The target is a RES domain-containing protein from Pseudomonadota.

Target sequence: MWVCMEAHVTKNESAGLFRKISGRFFRSVLTERLDHVLDPPEASSAGRYHRLGQATLYTSASLEWSIIAISGYMREDQRPRVVVPLLVSDAIVVDQHDRQACEQLGIDRGLSNLSWRSALADGQEPASWRNADIARAAGADGIIDRSRLIPGGWHLNLFRWNALGGPSVEVCGEPVEIKLSENGPKWGL

Starting minibinder sequence: KKIKEGFNPEGKLAEFYEVILSEKDIAIVYLDKKGKEKWIYIYPMKLKKEIEKKLKEFLEKLKQ

Folding the sequences together gives this model.
Amino acid sequence: MWVCMEAHVTKNESAGLFRKISGRFFRSVLTERLDHVLDPPEASSAGRYHRLGQATLYTSASLEWSIIAISGYMREDQRPRVVVPLLVSDAIVVDQHDRQACEQLGIDRGLSNLSWRSALADGQEPASWRNADIARAAGADGIIDRSRLIPGGWHLNLFRWNALGGPSVEVCGEPVEIKLSENGPKWGL
Amino acid sequence: KKIKEGFNPEGKLAEFYEVILSEKDIAIVYLDKKGKEKWIYIYPMKLKKEIEKKLKEFLEKLKQ
């Protein structure tokens, strides 16, 4: 919590509805997609905060949360990932844990916690799309959600980046490869 | 998070830490000499217990 709350958050660039976020974030992608780490989702993709054809860049506030976020997928497809440190500057976003902002915007943060995967699997729209739609319509650069499981774990989800008038995002460190290992740690045991 | 020491994928002694991912999976994060993360491996939690058993057996042999 404290580390994430110290990351240059400045409330209210638009009538007290937004927070200004700058800091170091992490994004995991397939190793073969490293050169596309800042690309928007494919037009055929949907996720927690994006409909088909919408742009969202998903990032985590900590390395550990970024690994947790993709570990299930790695077990399913057996494909290696890289985690890339990103420097984000001047993102003006809705914090779903700012109760007053959510009340004014009509955001119900509980909808963002519902399984978007299950909804899509059932042929239904994820409830989280309502919150993303509201934040986009309000002119936010993105939306924050927070983990209930790990203190200080939260995600910064950007709707726009590296365009005029929006937040900047750049790679700020070496990518770190994540691999599955059937043999466990190689401690020389 | 607890920093430990062990051999990295290059066979050199290095610092690392662990991240519990789920009931079944754990990650080991190896650090370089500057303390930066360099390699991340995800392995079954079951193997952690097996490695601890092998270390205990090795230490018993050293007492002979």

All structures and binding outcomes described here are computed predictions, not measurements.

The first mutant carries L21Y, in strand 2 of the binder, where Leu21 rests against Ile67 and Ile68 of a target helix. The substitution is predicted to be deleterious relative to the parent, meaning the best design so far, here the starting sequence. The mutant cannot be placed reliably on the target, but a tyrosine may be too bulky and polar for this aliphatic patch.

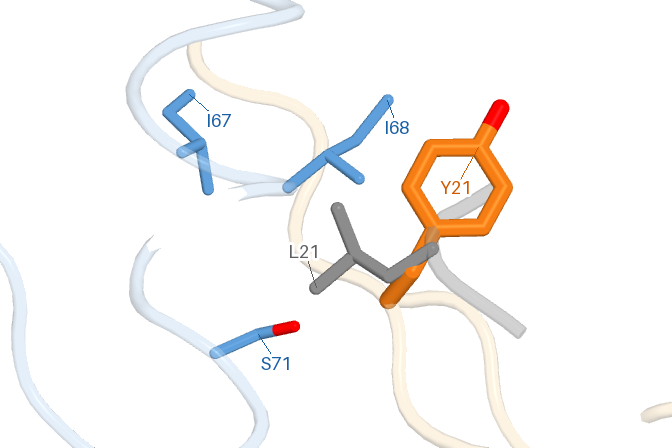
L21Y overlaid on the parent's pose near target Ile67, Ile68 and Ser71, with the old side chain in gray, the new one in orange and target residues in blue. In every panel, a dashed line is a polar contact in that particular model; the text follows the consensus of the predictions, so the two can differ.

Y43R replaces a strand 4 tyrosine that lies against target Ser181, Gly184 and Pro185. The predicted effect is negative. No dependable complex is obtained; a flexible, charged arginine probably covers this glycine and proline surface less well than a flat ring.

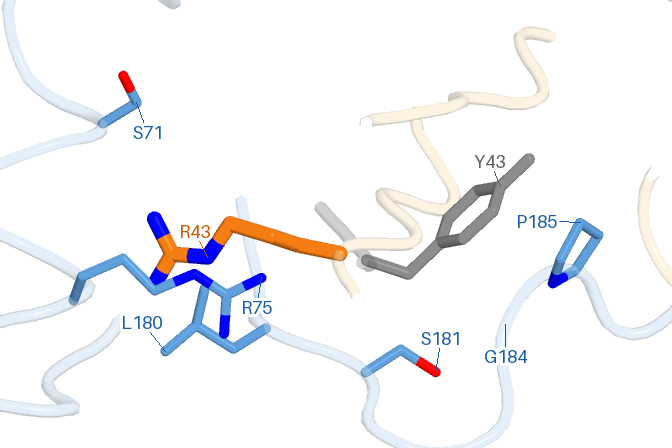
Y43R overlaid on the parent's pose, with target Ser181, Gly184 and Pro185 among the residues shown.

E37Q and I40Y are introduced together. Binder Glu37, in a loop, touches target Leu63, while Ile40, in strand 4, contacts target Ile67, Val176 and Ile178 and forms backbone hydrogen bonds with Glu177 and Lys179. The mutant comes out far behind in the prediction, and its placement is uncertain. A tyrosine could crowd the pairing of binder and target strands, although the two substitutions cannot be judged separately.

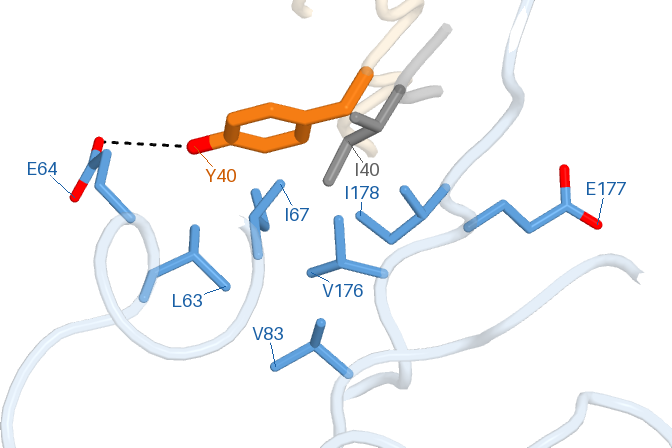
I40Y amid target residues including Leu63, Ile67, Val176 and Ile178.

I42W alters another strand 4 isoleucine, which contacts target Ser71, Ile178 and Leu180 and pairs through its backbone with Lys179 and Ser181. It is predicted to be strongly deleterious. With no trustworthy binding mode to inspect, the likely explanation is that an indole does not fit between the target's helix and strand.

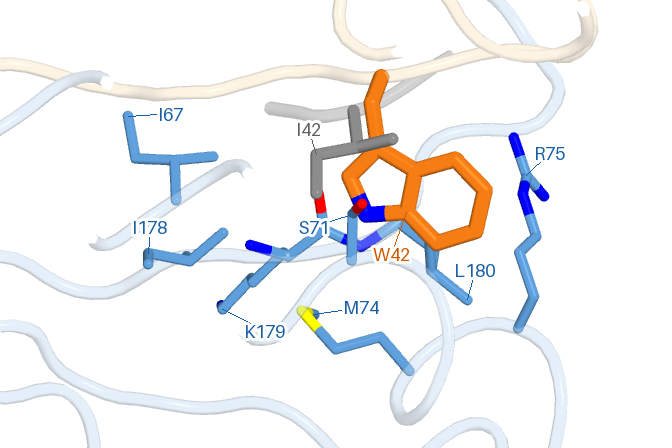
I42W superimposed on the parent's pose, near target Ser71, Ile178 and Leu180.

P44E removes a strand 4 proline that only grazes target Arg75 and Ser181. The mutant is markedly inferior by the score and has no well-defined position on the target. Such light contacts do not explain the loss, which may reflect a role for proline in shaping the binder's backbone.

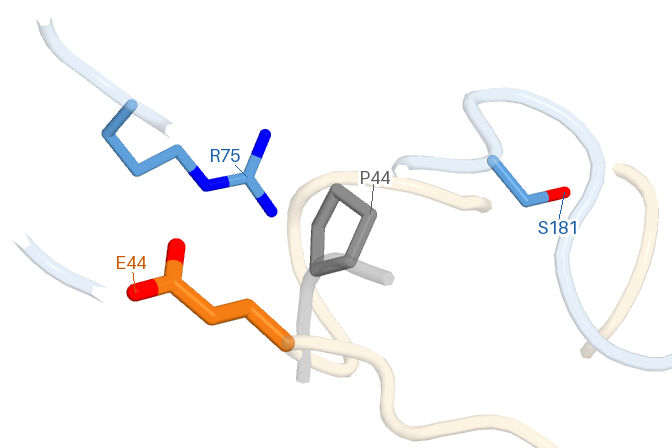
P44E superimposed on the parent's pose, beside target Arg75 and Ser181.

W39S exchanges a strand 4 tryptophan that makes marginal contact with target Val176 and Glu177. The predicted effect is large and positive, and this mutant becomes the parent. Ser39 brushes the same residues just as lightly, so the contacts do not account for the gain. Removing a bulky, little-used ring may let the strand settle more readily against the target.

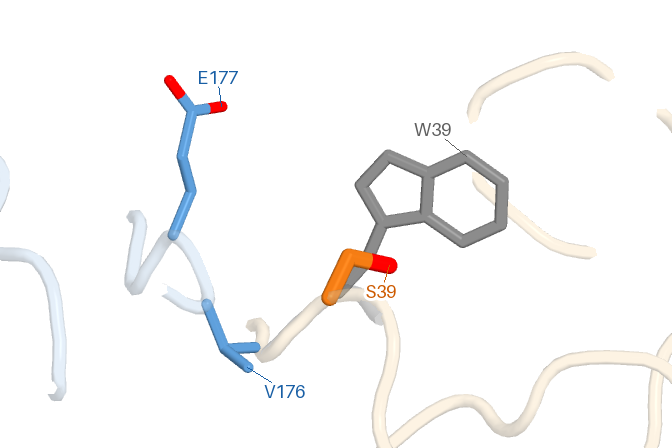
W39S beside target Val176 and Glu177.

I42W is now tested in the Ser39 background, where binder Ile42 touches target Ile67 as well as Ser71, Ile178 and Leu180. The mutant falls far behind in the prediction, again without a reliable placement. The same result in both backgrounds supports the inference that space here is limited.

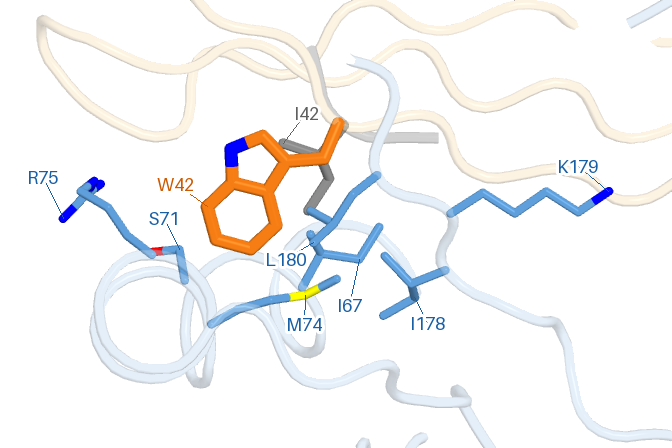
I42W with surrounding target residues, including Ile67, Ser71, Ile178 and Leu180.

I40V shortens a binder side chain that, in this parent, reaches target Leu63, Ile67, Val176 and Ile178. The substitution is predicted to be deleterious. Val40 keeps the backbone hydrogen bonds and the contacts with Ile67 and Ile178, but loses Leu63 and Val176, suggesting that it underfills the site. Elsewhere, binder Tyr17 gains a hydrogen bond to target Glu64 and binder Tyr43 meets target Asn183, while binder Lys54 and Leu55 lose contact with target Trp187.

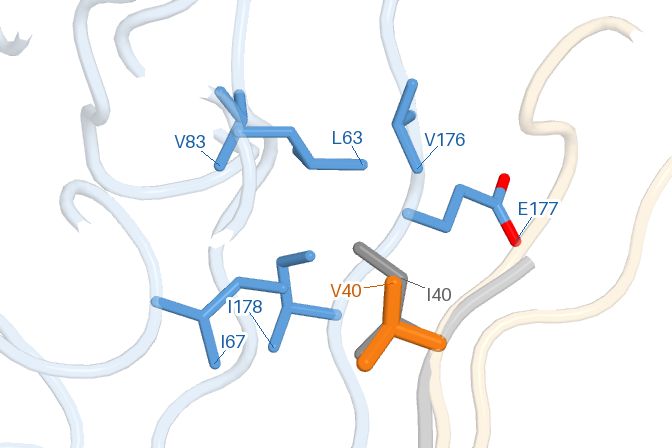
I40V among target residues including Leu63, Ile67, Val176 and Ile178.

L47N affects the binder's helix, where Leu47 leans on Asn183 in a target loop. The predicted effect is strongly negative. The modelled complex is too uncertain to interpret, but the shorter, polar asparagine may remove nonpolar packing that positions the helix against the loop.

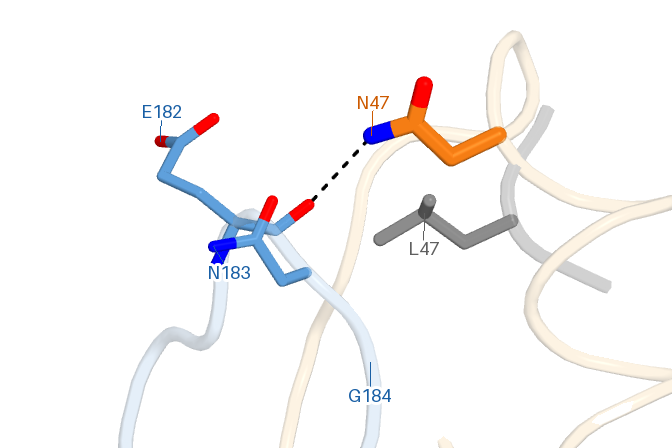
L47N next to target Glu182, Asn183 and Gly184.

K54L changes a lysine farther along that helix, which lies against target Trp187. The mutant is inferior by the score. Leu54 makes no persistent contact with the target, and binder Phe7 and Leu55 also lose Trp187. The long methylene chain of lysine probably reaches the indole where leucine cannot, so greater hydrophobicity alone does not seem to help.

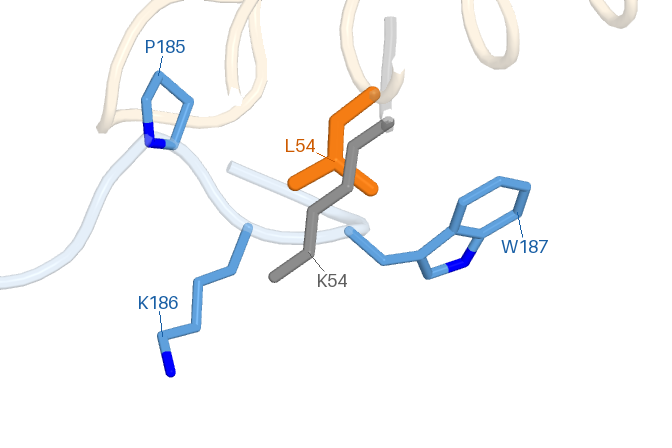
K54L near target Pro185, Lys186 and Trp187.

A27M and L47V are combined in the next mutant. Binder Ala27, in strand 3, scarcely reaches target Ile67, and binder Leu47 contacts target Asn183. The pair is predicted to be strongly deleterious. Met27 now touches target Glu64 and Ile67, Val47 touches target Asn183 and Gly184, and binder Tyr43 also gains Asn183. However, binder Leu21 loses Ile67, and binder Lys36 approaches the like charge of target Arg24. Methionine may displace an existing contact, though neither substitution can be blamed alone.

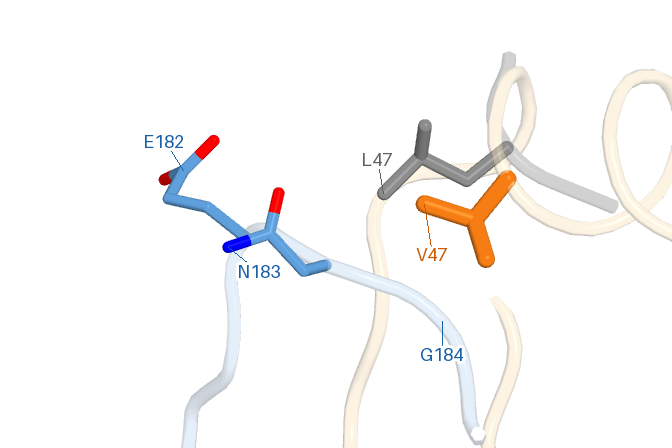
L47V next to target Glu182, Asn183 and Gly184.

V19H replaces a strand 2 valine that sits against target Glu64. The mutant comes out far behind in the prediction, with no credible docked arrangement. A larger, polar imidazole is probably hard to accommodate where the binder's sheet meets the target helix.

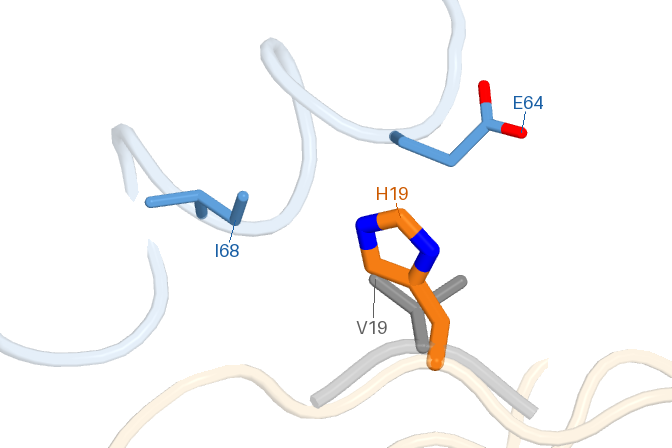
V19H laid onto the parent's pose, with target Glu64 and Ile68.

A27Q is a single substitution at the binder alanine that lightly touches target Ile67. Its predicted effect is large and negative. The contacts of Gln27 cannot be assigned with confidence, but this result and the methionine-containing mutant are both consistent with room for only a small side chain.

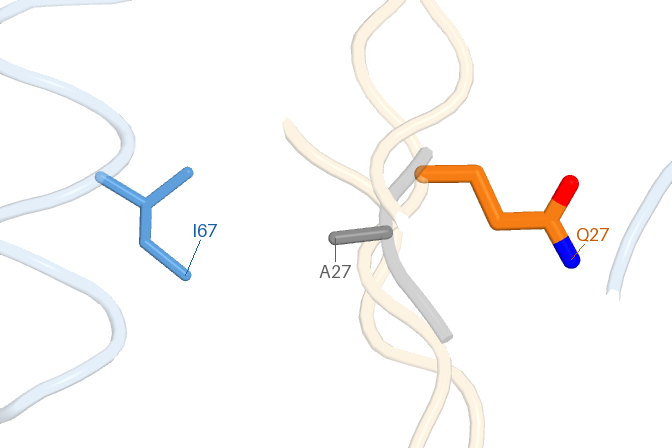
A27Q beside target Ile67.

E37D shortens the binder loop residue that contacts target Leu63, while preserving its charge. The mutant is greatly inferior by the score. Asp37 still touches Leu63, and binder Phe7 shifts from target Trp187 to Gly188. These modest changes do not readily explain so large a loss; altered loop geometry is one possibility.

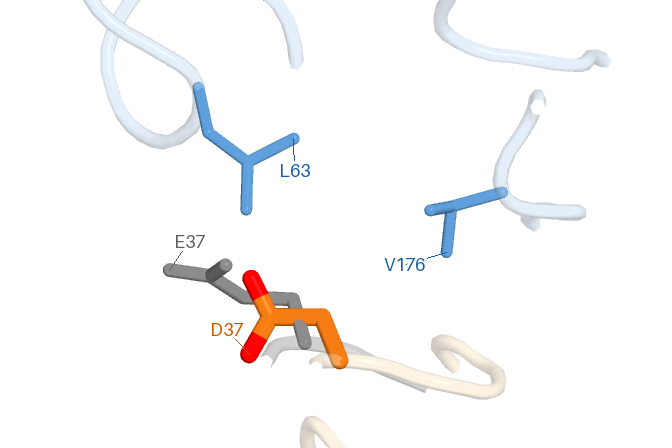
E37D with target Leu63 and Val176.

F7A and F58I are made together. Binder Phe7, in strand 1, rests on target Trp187, whereas Phe58, in the binder's helix, has no lasting target contact. The combination is predicted to be beneficial, and both substitutions are carried forward. Ala7 forms a hydrogen bond through its backbone to Trp187, and Ile58 contacts target Trp187 and Leu189. Smaller side chains may let the target's tail nestle between strand and helix, but their individual contributions are unresolved.

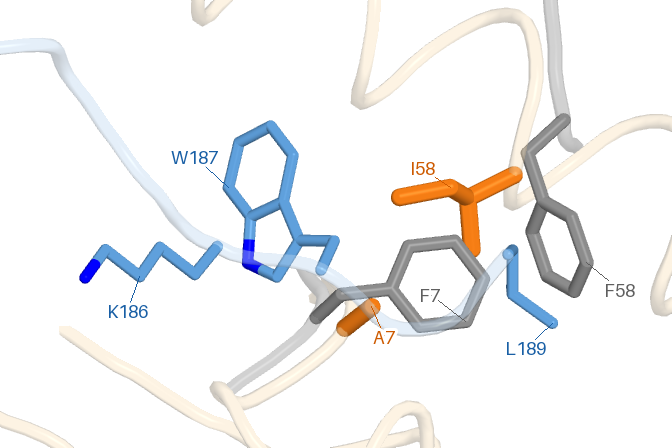
F7A and F58I around target Lys186, Trp187 and Leu189.

A7L is paired with Y43D. In the parent, Ala7 makes the backbone hydrogen bond to target Trp187, and Tyr43 covers target Ser181, Gly184 and Pro185. The predicted effect is strongly negative, and no reliable complex emerges. Loss of the tyrosine ring would agree with the Y43R result, although a contribution from Leu7 cannot be excluded.

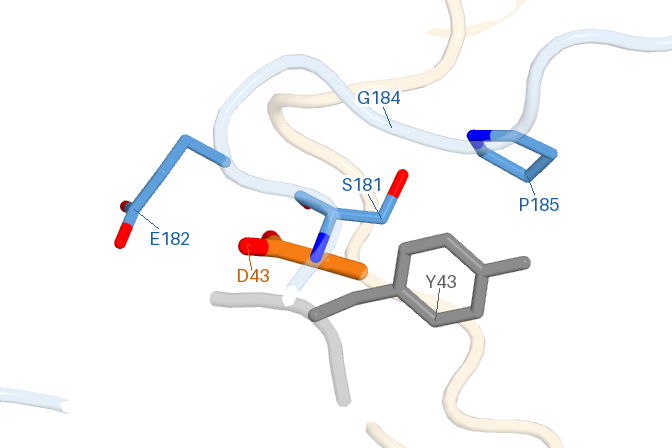
Y43D laid onto the parent's pose, with target Ser181, Glu182, Gly184 and Pro185.

E37P returns to the binder glutamate that touches target Leu63. The mutant comes out ahead in the prediction and becomes the parent. Pro37 retains the Leu63 contact, so no new partner explains the gain. Its nonpolar ring may suit leucine better than either acidic residue does, and may also hold the loop in a favorable shape.

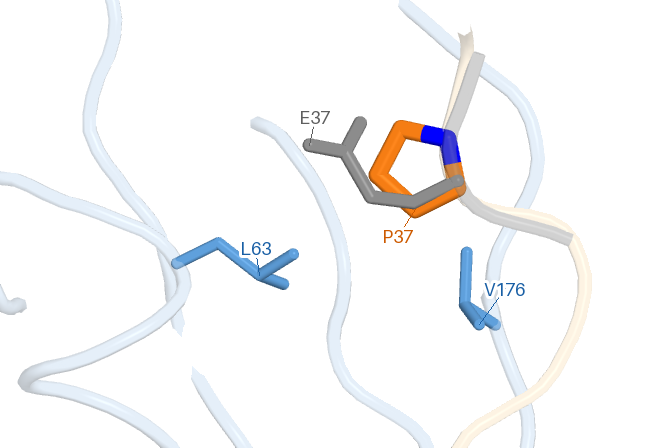
E37P with target Leu63 and Val176.

A7I enlarges the strand 1 alanine, which in the current parent lies against target Trp187. The mutant is superior by the score, and the substitution is retained. Ile7 contacts the same tryptophan, and plausibly offers it more nonpolar surface than alanine without the bulk of phenylalanine.

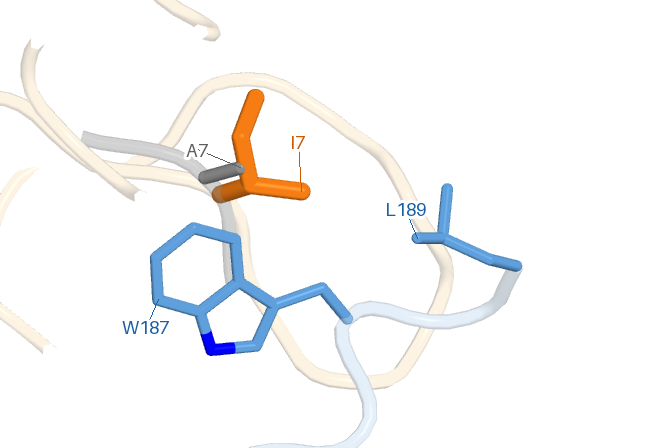
A7I near target Trp187 and Leu189.

The best design of the series carries F7I, E37P, W39S and F58I relative to the starting sequence. It comes out far ahead of that sequence in the prediction, and its interface is modelled with confidence.

Final minibinder sequence: KKIKEGINPEGKLAEFYEVILSEKDIAIVYLDKKGKPKSIYIYPMKLKKEIEKKLKEILEKLKQ

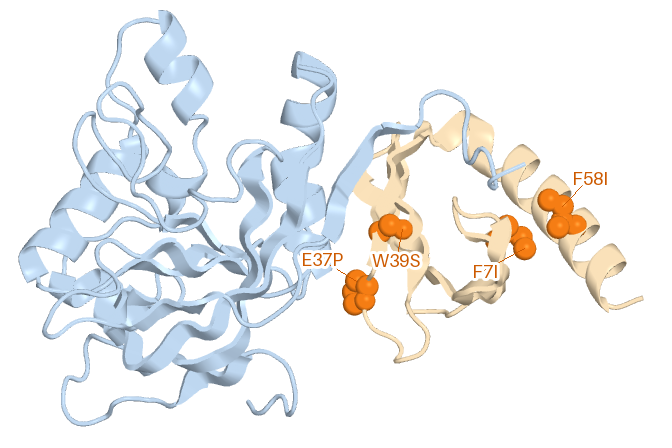
The whole final complex, with the target in pale blue, the binder in pale orange and side chains that differ from the start as orange spheres.

The predictions favor a binder whose strand 4 pairs with the target backbone at Glu177, Lys179 and Ser181. Isoleucine is preferred at binder positions 40 and 42, the former meeting target Leu63, Ile67, Val176 and Ile178, and the latter target Met74, Ile178 and Leu180. Nearby on the binder, serine is favored over tryptophan at 39, and proline over the acidic residues tested at 37 and 44. Along the target helix, the aliphatic binder residues Val19 and Leu21 cover the Ile67 and Ile68 patch, with a small alanine at binder position 27. Binder Lys1 and Asp25 form modelled salt bridges with target Glu64 and Arg75, respectively, though neither is varied here.

At the target's C-terminal loop, the predictions favor binder Tyr43 over target Gly184 and Pro185, and binder Leu47 against target Asn183. Target Trp187 is best served by an aliphatic surround of binder Ile7, Ile51, Leu55, Ile58 and the long side chain of Lys54. Changes to avoid, by the same predictions, are larger or more polar side chains at binder positions 19, 21 and 27, tryptophan at 42, charge at 43, and the shorter replacements Asp37, Val40, Asn47 and Leu54.